Mutations in a minibinder against secondary thiamine-phosphate synthase enzyme

The target, secondary thiamine-phosphate synthase enzyme: MATHQDRIELSTDGHRDMHDLTASVTEVVRASGIDAGLVHVHNVGSTGAVGTIEFEPGLQQDLPEQLDALFPPEETYAHEQRWHDGNGHSHLQATTLSPSITVPVGDGAPILGTWQQIFHLECDVKPRERTVVVTVRGD

The starting design, a helical minibinder of 75 residues: GISPRARRKVARLLRIIRELDRLPPREKERRKALLRRGYRILYGYRVENPGALRETRRAVVEGLDAAREANLRGQ

A model of the two together, with the target as the first chain:
């Protein structure tokens, strides 16, 4: 049983900017030498989310629109009571999606469907420098 | 360069920003509807032009953000 950990660094443009992490996570798993186990993918921060999606242009538009329907950026939230930049929706969107996922590993790679990619979603309003911690554990 | 479709989306965003600047602060619901439309257009623009958002940022993204902040403050 071995554990390997690495980081993916990315720059985001704010406002539900989406990035496909699949290639980077797959490379971390390959470099770990672990053939079977789990990979955990975690955004460091309260306003970024990680999940899986079919990473295609329609859903890259649809997901932000639906998150904004649930947690509209134009509404007021209790979080903003202290004259903040109004990012209450950013926290709610990220928390609802989750900052992290776990994906099984087999044959030295994440076990994903053909139309399934690992995404990072920037829920904050401003551009950010994000660290995504990737942990691989197995044999 | 930006595609003709991308240029049309920028033009729509600028019109939304100009209308937001014109509306009285008390028109909060109309301002919210325009902001939602603006963000929806922004998401489509970004999908069509990966990486181009930074190039339009000052005119359109910052304009939408300023209008949202003003609406939250009741201005």
């Amino acid at each position: 049983m071995a554990t390997h950990q690495d980081r993916i660094e990315l720059s985001t443009d704010g406002h539900r900017d989406m990035h496909d992490l699949t290639a980077s996570v797959t490379e971390v798993v390959r470099a770990s030498g672990i053939d079977a186990g789990l990979v955990h993918v975690h955004n460091v921060g309260s306003t970024g989310a990680v999940g899986t999606i079919e990473f295609e242009p329609g859903l890259q538009q649809d997901l932000p629109e639906q998150l904004d329907a649930l947690f509209p950026p134009e509404e007021t939230y209790a979080h903003e009571q202290r004259w903040h930049d109004g990012n209450g929706h950013s926290h709610l969107q990220a928390t609802t999606l989750s900052p992290s996922i776990t994906v099984p590993v087999g044959d030295g790679a994440p076990i994903l469907g053909t139309w399934q990619q690992i995404f990072h979603l920037e829920c904050d309003v401003k551009p950010r420098e994000r660290t995504v911690v990737v942990t691989v554990r197995g044999d | 360069g930006i595609s003709p479709r991308a240029r049309r989306k920028v033009a729509r965003l600028l019109r939304i920003i100009r209308e937001l600047d014109r509306l009285p602060p008390r028109e909060k619901e109309r301002r919210k509807a325009l902001l939602r439309r603006g963000y929806r257009i922004l998401y489509g623009y970004r999908v069509e032009n990966p990486g181009a958002l930074r190039e339009t940022r000052r005119a359109v993204v910052e304009g939408l953000d300023a209008a949202r902040e003003a609406n939250l403050r009741g201005q």

The site is largely acidic. On the target, it spans the stretch from Asp13 to Asp17, which includes His15, a helix bearing Glu65 and Asp68, and a loop carrying Pro73, Glu74 and Glu75. The binder meets it mainly with its second helix, from Lys32 to Val47, and its third, from Arg54 to Arg68. Every structure and binding outcome described here is computed rather than measured. Each variant is made from the working design, meaning the best so far, which at first is the starting sequence.

1. Asp65 to Gly removes a third-helix side chain that lies against target His15 and hydrogen-bonds to it. Assessed for binding, the variant is predicted to hold the target far less strongly than the working design. It has no reliable docked position. The lost hydrogen bond is a plausible cause, although glycine may also loosen the helix.

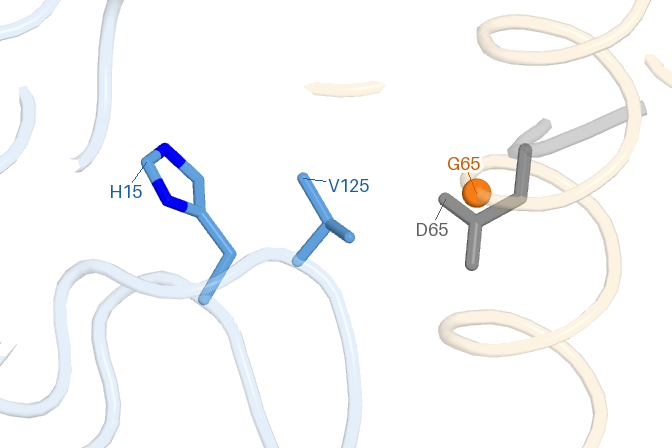
Asp65 to Gly beside target His15 and Val125, with the old side chain in gray, the new residue in orange and target residues in blue. In every panel, a dashed line is a polar contact in that particular model; the text follows the consensus of the predictions, so the two can differ.

2. Arg36 to Met changes a second-helix residue that rests on target Glu74 and forms a salt bridge with it. It seems from the prediction that this variant binds far less strongly than the working design. Its placement on the target is uncertain. Methionine keeps much of arginine's length and flexibility, so I suspect the positive charge is what matters.

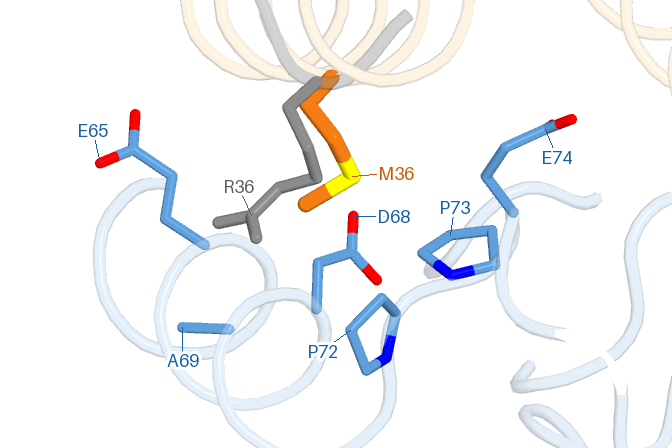
Arg36 to Met among target Glu65, Asp68, Pro73 and Glu74.

3. Arg68 to His alters a third-helix residue that hydrogen-bonds to the target backbone at Pro73 and Gly86 and leans on Pro73 and Glu74. The variant probably binds worse, going by the model. No dependable complex emerges, but a shorter, mostly neutral histidine would presumably struggle to span the same stretch of surface.

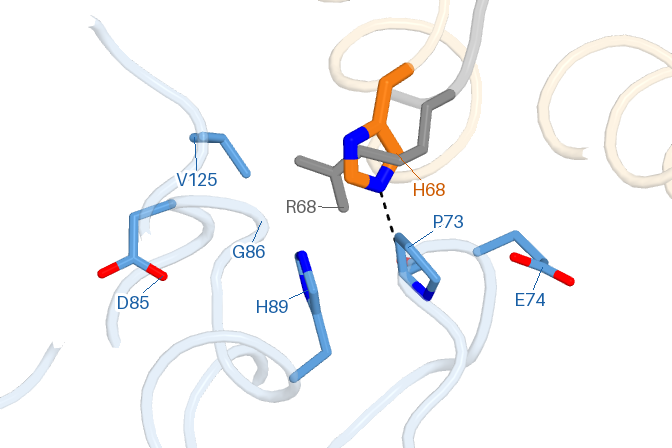
Arg68 to His near target Pro73, Glu74, Gly86 and Val125.

4. Lys32 to Arg comes together with Arg57 to Leu. Lys32 lies along target Glu74 and Glu75, pairing with the charge of the latter, while Arg57 touches target Pro127. These mutations within the binding region are predicted to disfavor binding heavily. The new contacts cannot be trusted, and I cannot separate the effect of reshaping one positive group from that of removing another.

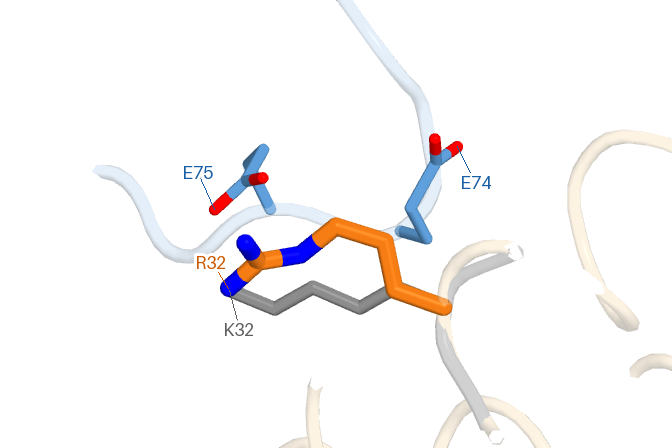
Lys32 to Arg beside target Glu74 and Glu75, with the variant laid onto the earlier design's pose.

5. Lys32 to Arg is now paired with Arg36 to Tyr, changing the salt-bridge partners of target Glu75 and Glu74, respectively. The pair appears to impair predicted binding severely. The binder finds no convincing position. Losing the charge at binder position 36 would fit the methionine result, though Arg32 may contribute too.

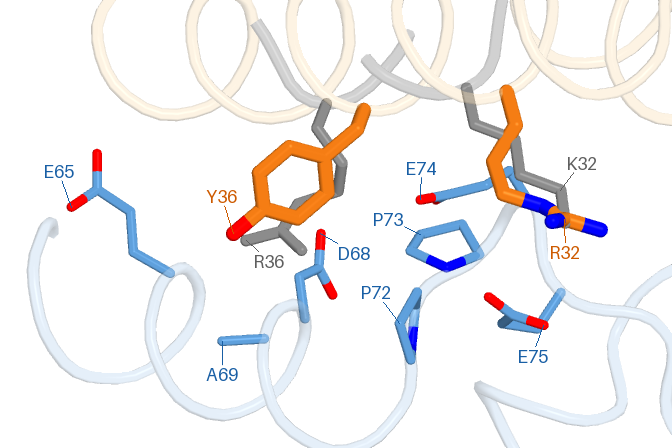
Arg36 to Tyr and Lys32 to Arg near target Asp68, Glu74 and Glu75.

6. Tyr43 to Trp accompanies Arg68 to Gln. Tyr43, in the second helix, sits among target His15, Arg16, Pro64, Glu65 and Asp68, hydrogen-bonding to Arg16 and Asp68, while binder Arg68 holds the target backbone at Pro73 and Gly86. In terms of computed binding, this is a long step backward from the working design. The docking is unresolved. Tryptophan is bulkier than tyrosine and lacks its hydroxyl, and glutamine lacks arginine's reach and charge, so either could be responsible.

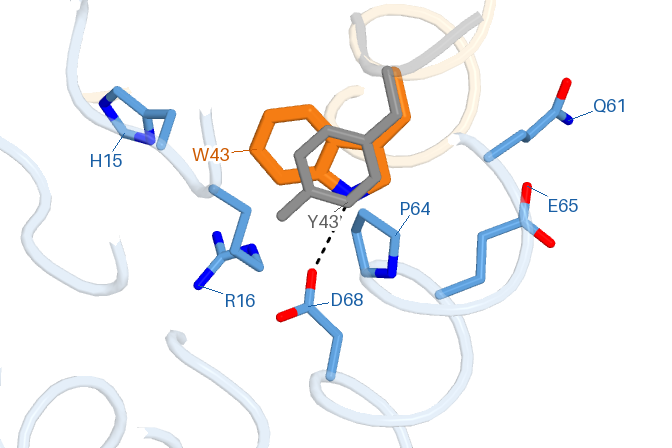
Tyr43 to Trp among target His15, Arg16, Pro64, Glu65 and Asp68.

7. Lys32 to Ser and Leu35 to Val shorten two second-helix side chains that contact target Glu74, the lysine also bridging to Glu75. When binding is modelled, the variant comes out far weaker than the working design. It gives no credible bound arrangement. The shorter residues may fall short of the acidic loop, and both suit a helix less well, but neither is tested alone.

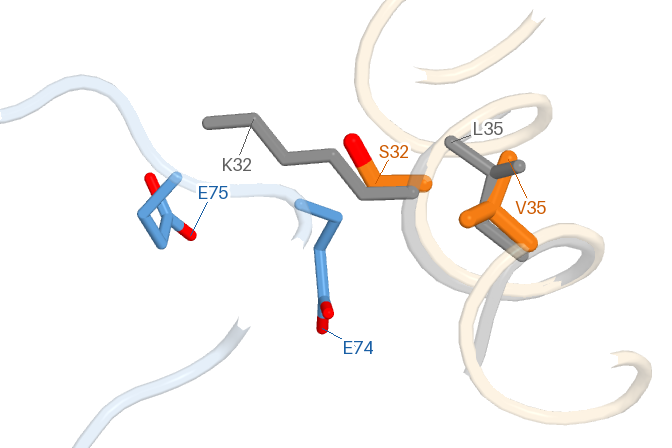
Lys32 to Ser and Leu35 to Val beside target Glu74 and Glu75, superimposed on the earlier design's pose.

8. Asp65 to Tyr puts an aromatic ring in place of the small carboxylate that bonds to target His15. This variant seems, computationally, to bind much less strongly than the working design. Where it sits is unclear. Taken with the glycine result, this suggests a need for a compact hydrogen-bonding partner that bulk cannot replace.

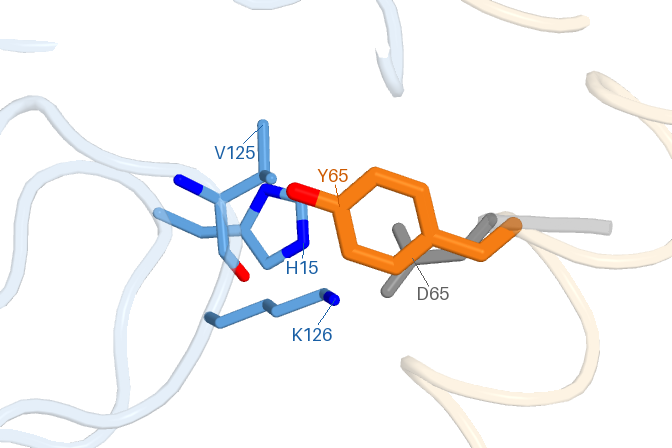
Asp65 to Tyr near target His15, Val125 and Lys126, overlaid on the earlier design's pose.

9. Tyr43 to Glu replaces the ring that links target Arg16 with the helix bearing Glu65 and Asp68. The variant is expected to bind far worse. There is no trustworthy interface to inspect, but glutamate gives up the ring's broad contact and would probably be repelled by those two target acids.

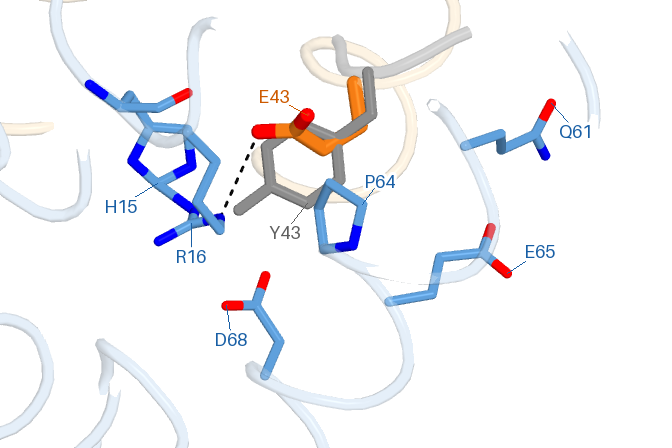
Tyr43 to Glu among target Arg16, Pro64, Glu65 and Asp68.

10. Tyr39 to Glu is combined with Arg54 to Lys. Tyr39, in the second helix, rests against target His15 and Pro73, and Arg54 forms a salt bridge with target Asp13. Together these interface mutations strongly disfavor modelled binding. The binder cannot be placed with confidence. Since lysine keeps the charge, I lean toward the exchange of a ring for an acid as the cause, though the pairing leaves that open.

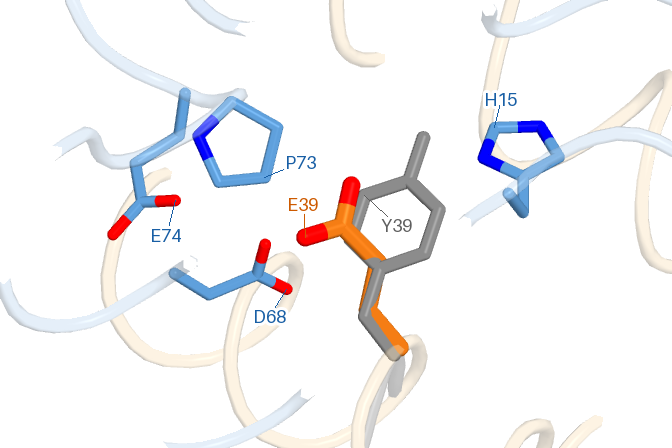
Tyr39 to Glu near target His15, Asp68, Pro73 and Glu74, laid onto the earlier design's pose.

11. Arg37 to Glu comes with Asn71 to His. Arg37, in the second helix, has no consistent contact with the target, and Asn71, in the third, only grazes target Glu74. The pair appears to improve predicted binding, and both mutations enter the working design. His71 now lies against Glu74 and hydrogen-bonds to its backbone, while Glu37 still has no regular partner on the target. The new bond is the obvious candidate, but Glu37 might also ease repulsion within a very basic helix.

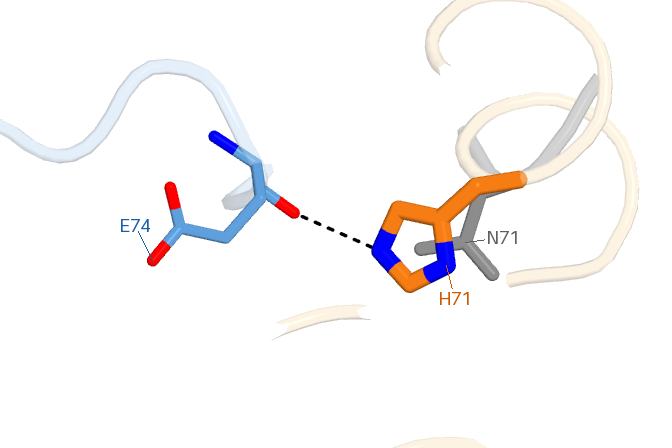
Asn71 to His beside target Glu74.

12. Arg46 to Gly is paired with Asp65 to Glu. Arg46, in the second helix, hydrogen-bonds to the target backbone at Gly14, His15 and Arg16 and forms a salt bridge with Asp17, while binder Asp65 bonds to target His15. For predicted binding, this is a large step back from the working design. Gly46 makes no lasting contact, and the new glutamate touches target Val125 instead of His15. Binder Arg58 picks up target Asp13 and Pro127, which apparently cannot make up for the losses around His15.

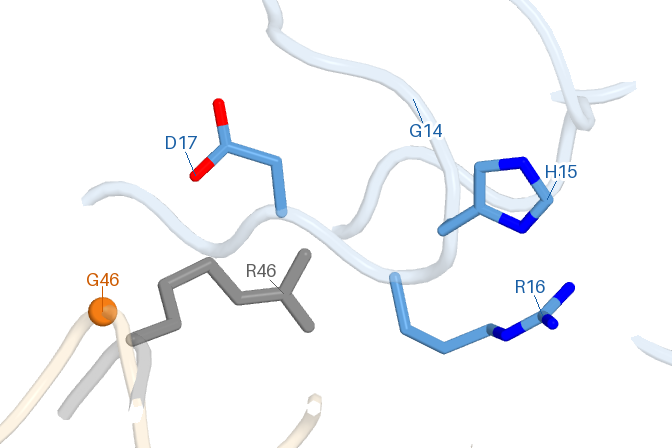
Arg46 to Gly alongside target Gly14, His15, Arg16 and Asp17.

13. Arg36 to Glu reverses the charge paired with target Glu74, and Leu72 to Tyr enlarges a third-helix residue that skims the target loop from Pro73 to Thr76. On assessment, the variant is computed to bind far less strongly than the working design. No well-defined complex results. Repulsion between binder Glu36 and target Glu74 would fit the earlier results, and the tyrosine's own effect is unknown.

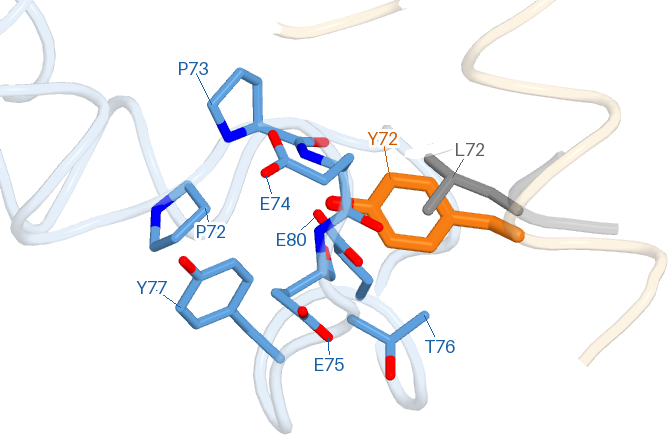
Leu72 to Tyr near target Pro73, Glu74, Glu75 and Thr76, superimposed on the earlier design's pose.

14. Arg36 to Thr and Arg40 to Val remove neighboring arginines on the second helix, the first bridging to target Glu74 and the second lying against target Glu65. It seems that predicted binding is far weaker than for the working design. The binding geometry is indeterminate. Short, neutral, beta-branched residues probably complement this acidic patch poorly, and they may weaken the helix as well.

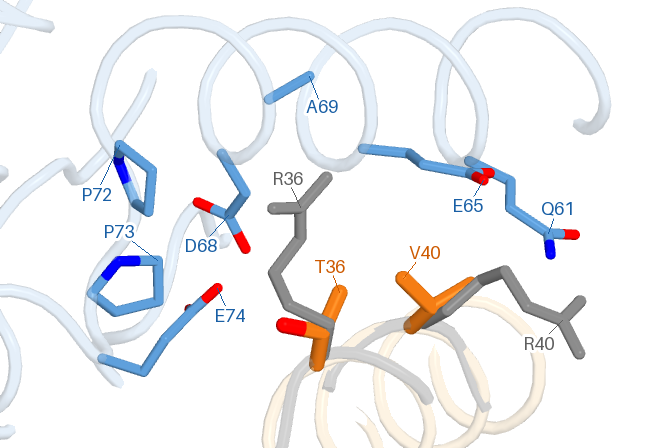
Arg36 to Thr and Arg40 to Val near target Glu65, Asp68 and Glu74.

15. Arg46 to Trp changes only the residue that holds target Asp17 and the backbone from Gly14 to Arg16. The variant probably binds worse, according to the prediction. Trp46 settles against target Asp13 and makes none of the arginine's bonds. I infer that this stretch rewards a charged hydrogen-bond donor more than a large ring.

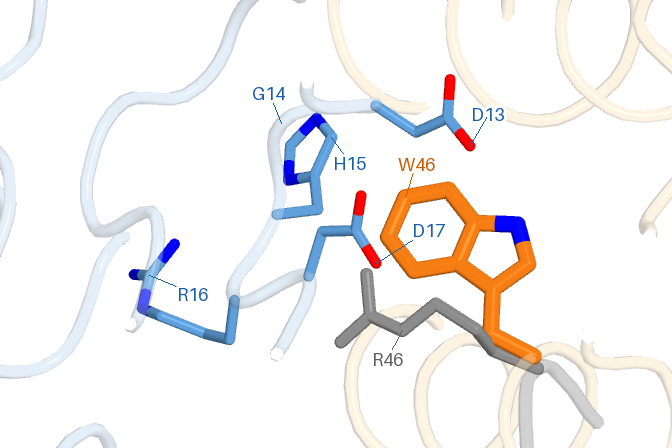
Arg46 to Trp alongside the target stretch from Asp13 to Asp17.

16. Leu53 to Ser falls in the binder loop before the third helix, where leucine only brushes target Asp13. This mutation at the edge of the binding region is predicted to favor binding, and it is carried forward. Ser53 itself has no persistent target contact. Elsewhere, binder Tyr39 gains a hydrogen bond to target His15 as binder Tyr43 loses touch with that histidine, and binder Arg58 bonds to the target's Thr12 backbone and pairs with Asp13. The benefit looks indirect, perhaps because a small polar residue suits the loop and lets the helices settle differently.

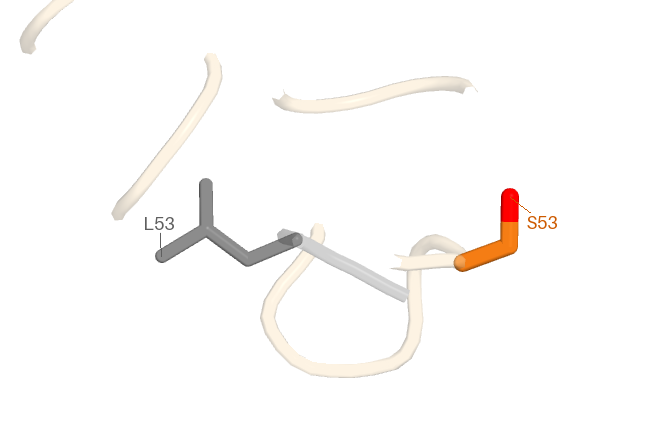
Leu53 to Ser, with the old binder laid onto the new pose and no target residue close enough to be drawn.

17. Leu72 to Phe places a ring where leucine lightly touches target Pro73 through Thr76 and Gly86. The mutation appears to improve computed binding and joins the working design. Phe72 still only skims the loop, so its own contacts do not explain the gain. Binder Arg36 adds a hydrogen bond to the backbone of target Asp68, and binder Leu42 and Leu64 close in on target His15. Meanwhile, binder Arg57 loses its packing against target Asp13, and binder Asp65 loses its packing against target His15 and a salt bridge to Lys126. A small reseating of the binder may be responsible.

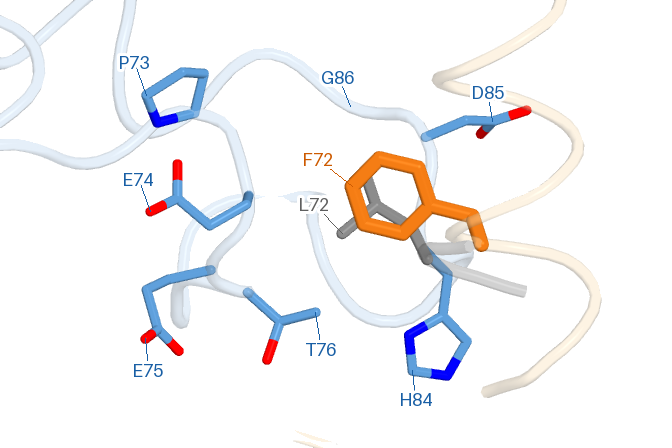
Leu72 to Phe near target Pro73, Glu74, Glu75, Thr76 and Gly86.

18. Tyr39 to Arg puts a positive charge in place of the ring lying on target His15 and Pro73. In terms of predicted binding, it is a major step backward from the working design. Arg39 keeps the Pro73 contact and forms salt bridges with target Asp68 and Glu74, but it leaves His15. Binder Arg36 loses its hold on target Asp68, and binder Lys32 its packing against target Glu75, although binder Arg57 and Arg68 gain contacts with target Asp13 and Pro73, respectively. The new arginine may compete with Arg36. Since the variant with glutamate here also fares badly, the simplest reading is that the ring is worth more than either charge.

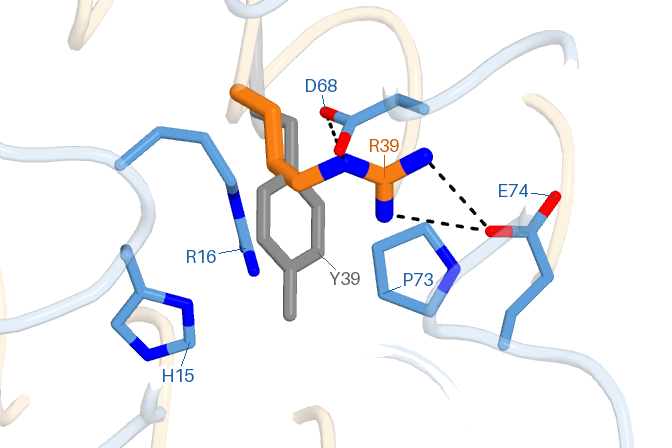
Tyr39 to Arg among target His15, Asp68, Pro73 and Glu74.

The best design overall is variant 17, which carries Arg37 to Glu, Leu53 to Ser, Asn71 to His and Leu72 to Phe. It is predicted to bind far better than the starting design, and its interface is modelled with confidence.

Its sequence: GISPRARRKVARLLRIIRELDRLPPREKERRKALLREGYRILYGYRVENPGASRETRRAVVEGLDAAREAHFRGQ

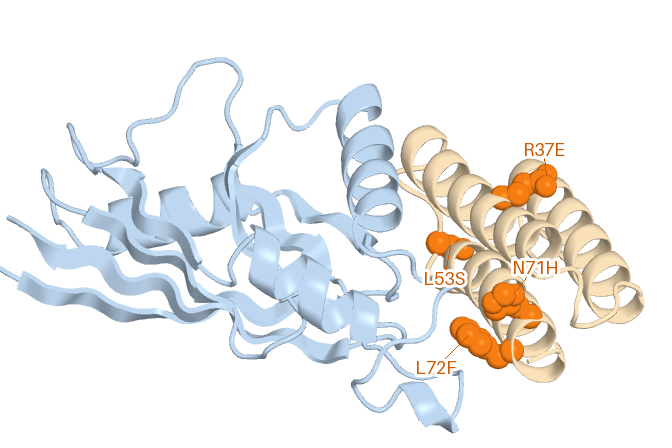
The whole final complex, with the target in pale blue, the binder in pale orange and the side chains that differ from the start as orange spheres.

Against this target, the predictions favor a second helix that combines long basic side chains with tyrosines. Binder Arg36 pairs with target Glu74, and binder Arg46 holds target Asp17 and the backbone around His15. Binder Tyr39 covers target His15 and Pro73, while binder Tyr43 hydrogen-bonds to target Arg16 and Asp68. On the third helix, the predictions favor a short acid at position 65 to bond with target His15, and an arginine at 68, which ends up against target His15 and Val125. Single mutations support each of these choices. Binder Lys32, Leu35 and Arg40 also meet target glutamates, and binder Arg57 pairs with target Asp13, but these are only changed in combination. The hydrophobic contacts of binder Leu42, Val47 and Leu64 are untested.

The predicted gains come from the margins, with the central residues left intact: a small polar residue at binder position 53, a phenylalanine at 72, and a histidine at 71 together with a glutamate at 37. The changes to avoid are neutralizing or reversing the positive charges that face the target's acids, trading either interface tyrosine for a charged residue even when new salt bridges result, and disturbing the hydrogen bonds around target His15.